Nanobody variants against the LexA repressor

The target is LexA from Enterobacteriaceae, the repressor of the bacterial SOS response to DNA damage.

Target sequence: MEYSVEDARQMFNGRKQEQIRIINVRGDSMSGTIEPGDLLFVDISVQHFDGDGIYAFIYDDTSHVKRLQKMKDKLLVISDNPTYRPWEPIEKEEMNKIFVFGKVIGSMPQTYRKHG

Starting nanobody sequence: EVQLVESGGGVVQPGGSLRLSCAASGFTAVVFLSYWYRQAAGIERELIAVINVRGRIKYVDSVKGRFTISRDNSENTMYLQMNSLRAEDTGLYYCAKHVLAPLGPGPIHVTAVKVWGQGTLVTVSS

In silico complex, binder last:
């Protein structure tokens, strides 16, 4: 599906445009949901866990895009690509090791296909 | 480009205090994490304190209660107040920041980048 200016405006409805940044996906850990090369639309005003969803964050000095899910007093860090091992859940006392810098509100394929 | 410069290091007796500064200069991207690290001779660099944009702070246990991270009103300068200093606090102290840096024309396409200072030496000795 082609990305258009009008489609981008629909995705930003209800949010201030200055809160949104676009990050390119380089890895495949979220394949099945977000593919390498996709454009990620990230709300950078979200700087903490704000409900189950896909987040951009720093953990152990490295940036990540993963699904975060709360399970009682733990935070699950999920790669949607099943070939990746699950992280050990982040315990309540270790929540300060994860530093959210945005919530992924949408993604868009940017696909180039070569036929010759 | 963002540059970080530490200052305030020096020689102090055990039990003494020092205040380190980390001044940021250049075009300031969106800063979302700020850090203090230290490195003793022959050891890997150790994170000792981190503060996020909302002011949440974490310290490692060995400095908790003795060290305090703070920022000025402009948030261009970050501080580390070090009290009750011990010989094992001796080392090079670095500040670092994670920022969202532009990848292309205009500010909307970004990537997370970590920027480091050059370090300031703290020596705690009799």
């Amino acid at each position: 599906m082609e990305y258009s200016v009008e489609d981008a405006r629909q995705m930003f409805n209800g949010r201030k445009q200055e809160q949104i940044r676009i990050i390119n996906v380089r890895g495949d850990s979220m394949s099945g949901t977000i593919e390498p090369g996709d454009l990620l639309f990230v709300d950078i005003s979200v700087q903490h866990f704000d409900g189950d969803g896909i987040y951009a964050f720093i953990y152990d000095d490295t940036s990540h895009v993963k699904r975060l899910q709360k399970m009682k007093d733990k935070l699950l860090v999920i790669s949607d690509n099943p070939t990746y091992r699950p992280w050990e859940p982040i315990e309540k006392e270790e929540m300060n090791k994860i530093f959210v810098f945005g919530k992924v509100i949408g993604s868009m394929p940017q696909t180039y296909r070569k036929h010759g | 480009e963002v540059q970080l410069v530490e200052s305030g290091g020096g020689v102090v007796q055990p039990g003494g205090s020092l205040r380190l500064s980390c001044a940021a200069s250049g075009f300031t991207a969106v800063v979302f994490l700020s850090y203090w690290y230290r490195q003793a001779a022959g050891i890997e660099r150790e994170l000792i304190a981190v503060i996020n944009v909302r002011g949440r702070i974490k310290y490692v246990d060995s400095v908790k209660g003795r060290f305090t991270i703070s920022r000025d009103n402009s948030e261009n300068t970050m501080y580390l107040q070090m009290n009750s200093l011990r010989a094992e606090d001796t080392g090079l102290y670095y500040c670092a920041k994670h920022v969202l840096a532009p990848l292309g024309p205009g500010p909307i396409h970004v990537t997370a980048v970590k920027v480091w200072g050059q370090g300031t030496l703290v020596t705690v000795s009799s």

The site spans the LexA strand from I20 to N24, a nonpolar patch formed by I58, F99 and F101, and polar residues including Q47, D61 and N96. Both chains are numbered sequentially, with no antibody scheme. All structures and outcomes here are predicted by a model, and none is measured.

1. The first variant puts H109E and V110E into CDR3. In the starting design, H109 rests on target I22, while V110 lies against target R21 and shares a backbone hydrogen bond with I22. The modelled interaction gets weaker, so the start remains the incumbent. No reliable pose emerges. Two adjacent carboxylates may be costly to bury along this strand, though neither edit can be blamed alone.

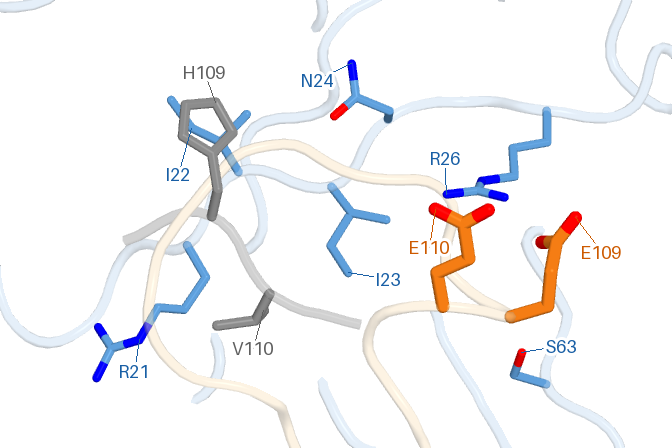
H109E and V110E laid onto the starting pose, with old side chains in gray, new ones in orange and target residues, including R21, I22 and N24, in blue. These views use one predicted model apiece and draw its polar contacts as dashes; the text counts only contacts that most of the models share.

2. I108Q replaces a CDR3 isoleucine that touches target I22 and pairs with its backbone. Predicted binding is about the same, and the incumbent stays. Glutamine keeps the pairing and adds hydrogen bonds to the backbone of target Q17 and I20, which may only offset the lost nonpolar contact.

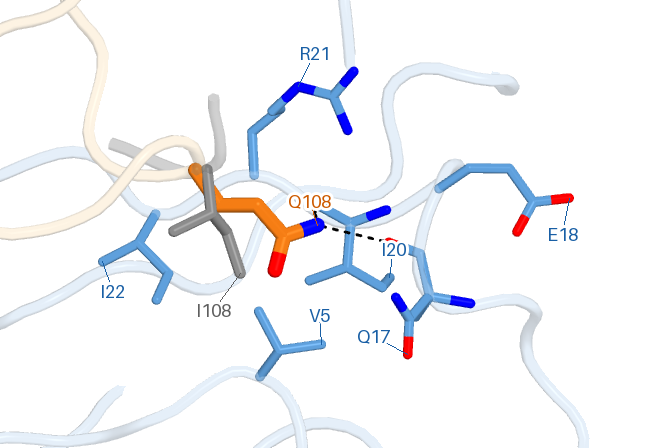
I108Q beside target Q17, I20 and I22.

3. F32I changes a CDR1 ring that sits against target I58 and F101. The variant is predicted to bind better and becomes the incumbent. I32 keeps only the F101 contact, but binder R56 gains a hydrogen bond to the backbone of target I98, and binder H98 meets target D61. The smaller side chain probably lets the neighboring loops settle closer.

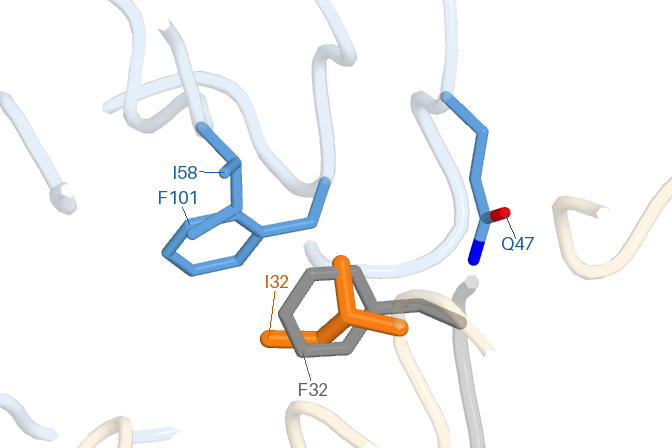
F32I with target Q47, I58 and F101.

4. I32L and V110A alter the residue on target F101 and the valine now touching target R21 and I23. The pair is computed to be strongly unfavorable and is dropped. Without a dependable pose, the cause is uncertain. Both edits remove β-branching, and alanine offers less packing surface and a weaker preference for strand geometry than valine.

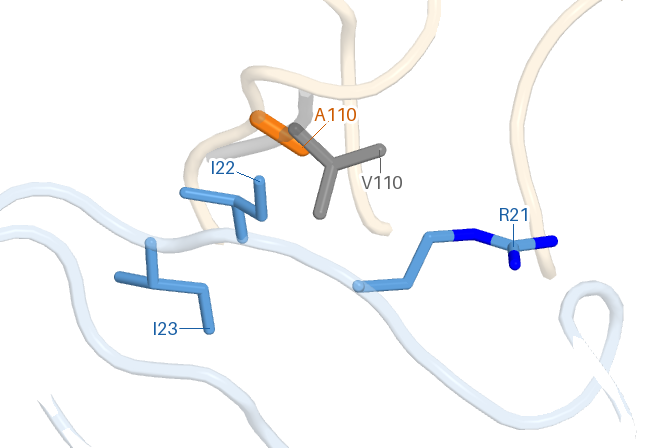
V110A next to target R21, I22 and I23.

5. L33D comes with R54N. In CDR1, L33 contacts target I58 and F99; in CDR2, R54 hydrogen-bonds to target H48. This variant is predicted to bind far worse, and the incumbent stands. The complex cannot be modelled with confidence. A charge against the nonpolar patch is a likely cost, although losing the arginine may contribute.

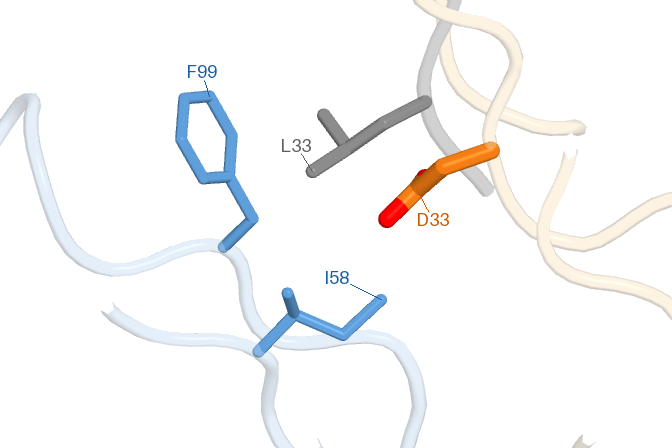
L33D with target I58 and F99.

6. Y35R and P107E change two marginal contacts: binder Y35 grazes target I58 and D61, and P107 in CDR3 brushes target R21. The edits are predicted to diminish binding and are not kept. R35 forms a salt bridge with D61, but E107 finds no lasting partner and the pose shifts. Despite some new contacts elsewhere, binder V30 leaves target I44, and binder R56 and I108 lose their hydrogen bonds to the target backbone. The salt bridge apparently cannot pay for the rearrangement.

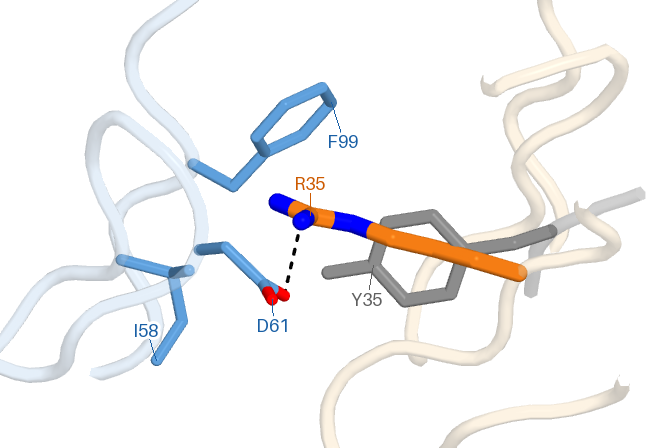
Y35R near target I58, D61 and F99.

7. V53P and H109V replace a CDR2 valine that skims target Q47 and the histidine lying on target M1 and I22. The modelled interaction is essentially unchanged, so neither is carried forward. P53 sits against Q47, and V109 against target N24 and L39. These and other gains may be cancelled by losses in CDR3, including the backbone bond from I108 to target I22.

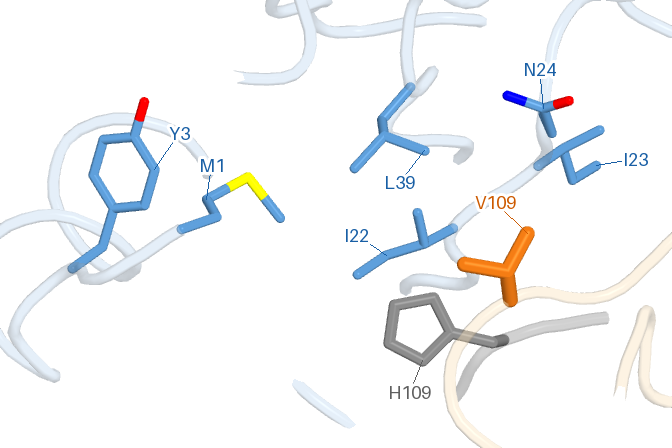
H109V among target M1, I22, N24 and L39.

8. K58N is paired with G106N. In CDR2, K58 leans on target N96, while G106 in CDR3 has no persistent target contact. The pair is computed to be favorable and joins the incumbent. N58 hydrogen-bonds to N96, and binder R54 reaches the backbone of target S45. N106 still has no steady partner, which makes the short amide at 58 the more obvious explanation, but an effect on CDR3 shape cannot be excluded.

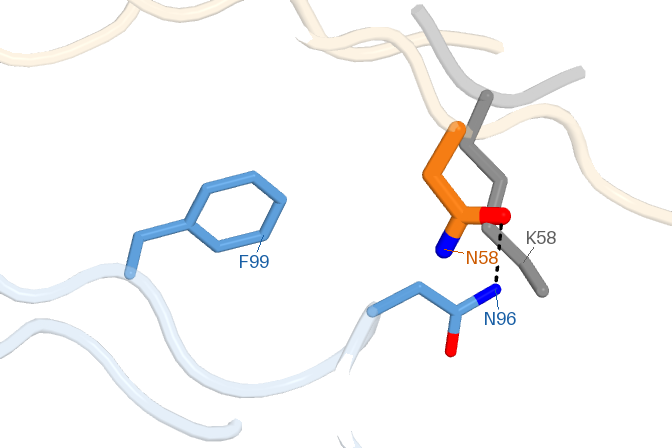
K58N beside target N96 and F99.

9. The next edits are R56V and V110Y. In CDR2, R56 bonds to the backbone of target I98 and lies on target F99; V110 contacts target R21 and pairs with I22. The modelled interaction gets much weaker, and both are discarded. V56 no longer engages the target. Y110 keeps the valine's contacts, but binder I108 and R54 lose their bonds to the target backbone. Lost reach at 56 and crowding at 110 are both plausible causes.

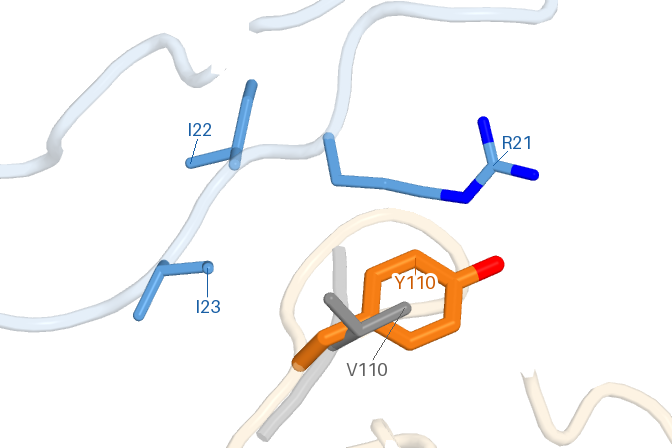
V110Y along target R21, I22 and I23.

10. L33I and H109Q change the leucine on target I58 and F99 and the histidine that touches target I22 and now hydrogen-bonds to N24. Predicted binding holds level, leaving the incumbent in place. I33 retains both nonpolar contacts and Q109 retains the N24 bond, suggesting that similar chemistry suffices at both positions.

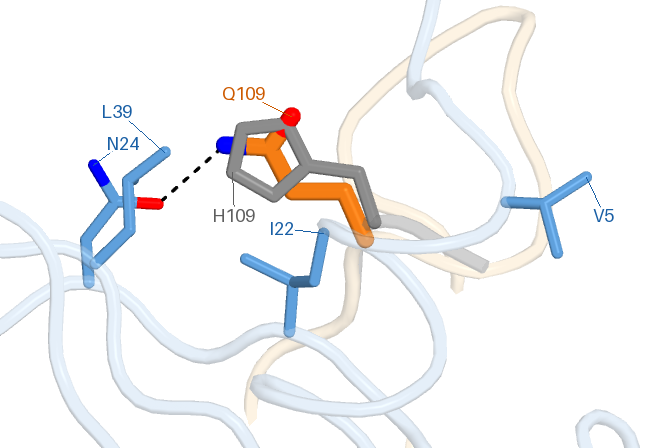
H109Q with target I22, N24 and L39.

11. V30E puts an acid in place of a CDR1 valine resting on target I44. The edit is computed to be roughly neutral and is not adopted. E30 forms a salt bridge with target R21 instead. Given the cost of stripping water from charges, that pair may be worth no more than the packing it replaces.

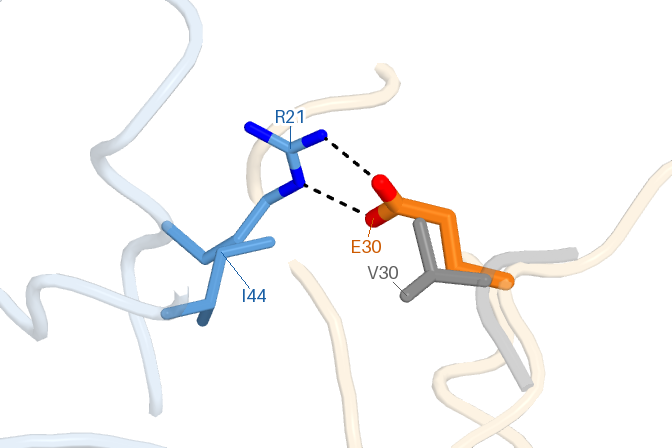
V30E with target R21 and I44.

12. I108Y and A112V both enlarge CDR3 residues. I108 contacts target I20 and R21 and pairs with the I22 backbone, while A112 only just reaches target S63. Together they are predicted to boost binding, and the variant becomes the incumbent. Y108 keeps the backbone pairing, lies against target V5, Q17 and R21, and hydrogen-bonds to Q17. V112 fits against target S63 and F101. Both seem to fill available space, and their contributions cannot be separated.

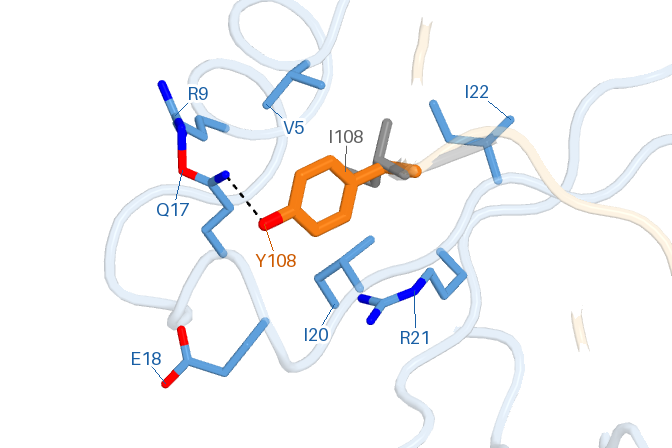
I108Y among target V5, Q17, R21 and I22.

13. V50S and V53Y replace CDR2 valines that touch target F99 and Q47, respectively. The variant is predicted to bind worse and is set aside. Y53 still meets Q47, but S50 has no stable target contact, binder R56 loses its hold on target I98 and F99, and Y108 leaves target V5. Poorer coverage of F99 is a likely reason, though the bulky tyrosine could also displace the loop.

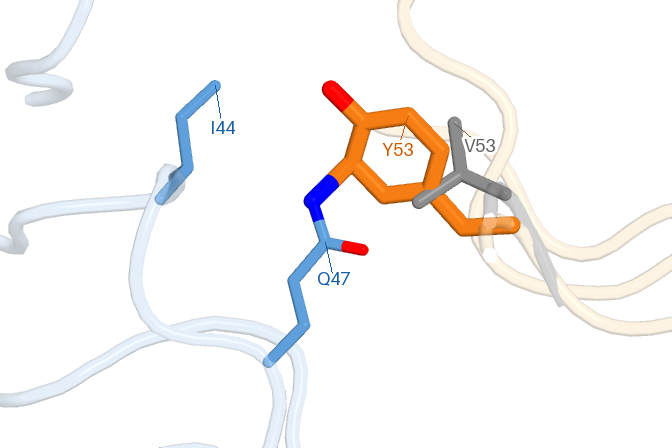
V53Y near target I44 and Q47.

14. V112H changes only the valine seated against target S63 and F101. The edit is computed to be highly unfavorable, so valine stays. H112 touches target I58 and S63 but not F101, and new hydrogen bonds from binder Y37 to target D61 and from binder R56 to the target N96 backbone do not compensate. The space probably suits a small nonpolar group better than a polar ring.

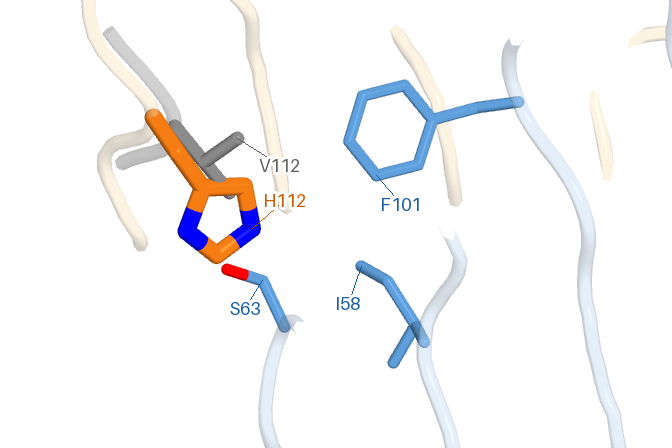
V112H with target I58, S63 and F101.

15. N58Q lengthens the binder amide that touches and hydrogen-bonds to target N96. The modelled interaction is about as strong as before, and the incumbent is retained. Q58 bonds to the backbone of N96, suggesting that either amide can serve here.

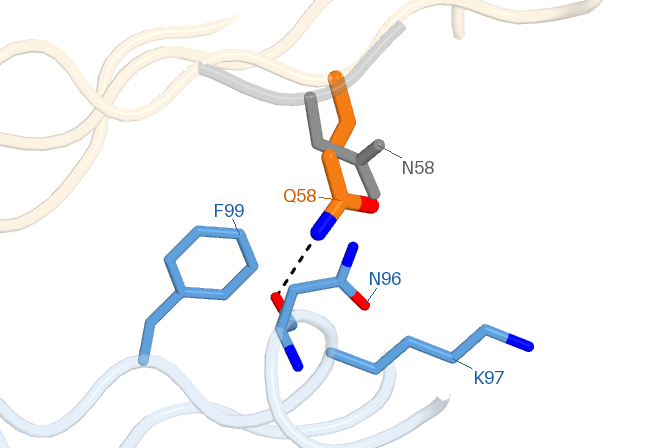
N58Q beside target N96, K97 and F99.

The best design overall is variant 12, which carries F32I, K58N, G106N, I108Y and A112V. It is predicted to bind far better than the start, and its interface is modelled with confidence.

Final sequence: EVQLVESGGGVVQPGGSLRLSCAASGFTAVVILSYWYRQAAGIERELIAVINVRGRINYVDSVKGRFTISRDNSENTMYLQMNSLRAEDTGLYYCAKHVLAPLGPNPYHVTVVKVWGQGTLVTVSS

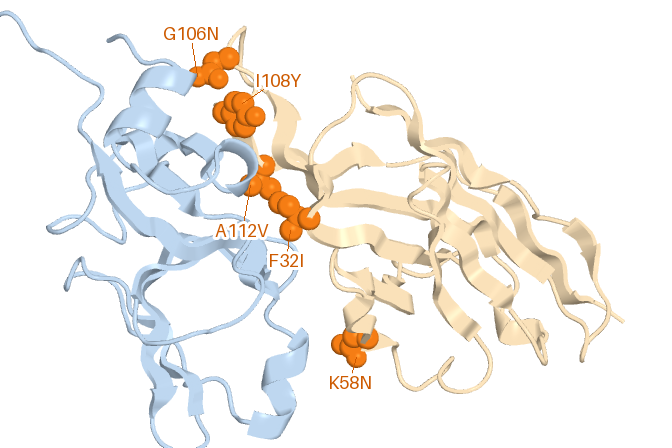
The final complex, with LexA in pale blue, the nanobody in pale orange and side chains that differ from the start as orange spheres.

Over the target's I58, F99 and F101 patch, the predictions favor compact nonpolar binder residues: isoleucine at 32, leucine or isoleucine at 33, and valine at 50 and 112. The evidence is most direct at 32 and 112, where single edits favor these over phenylalanine and histidine, respectively. Along the target strand, they favor CDR3 backbone pairing with I22, with valine at binder 110 and tyrosine at 108, although both preferences rest on paired edits. At the polar rim, they favor binder R56 reaching the target I98 backbone and an amide at binder 58 facing target N96. Binder positions 30 and 109 accept some variety.

The predictions argue against a polar ring at binder 112 and, with the uncertainty of paired edits, against acids at 33 or 110, shrinking or enlarging V110, and shortening V50 or R56. An added salt bridge or hydrogen bond brings no predicted gain on its own when it displaces existing packing.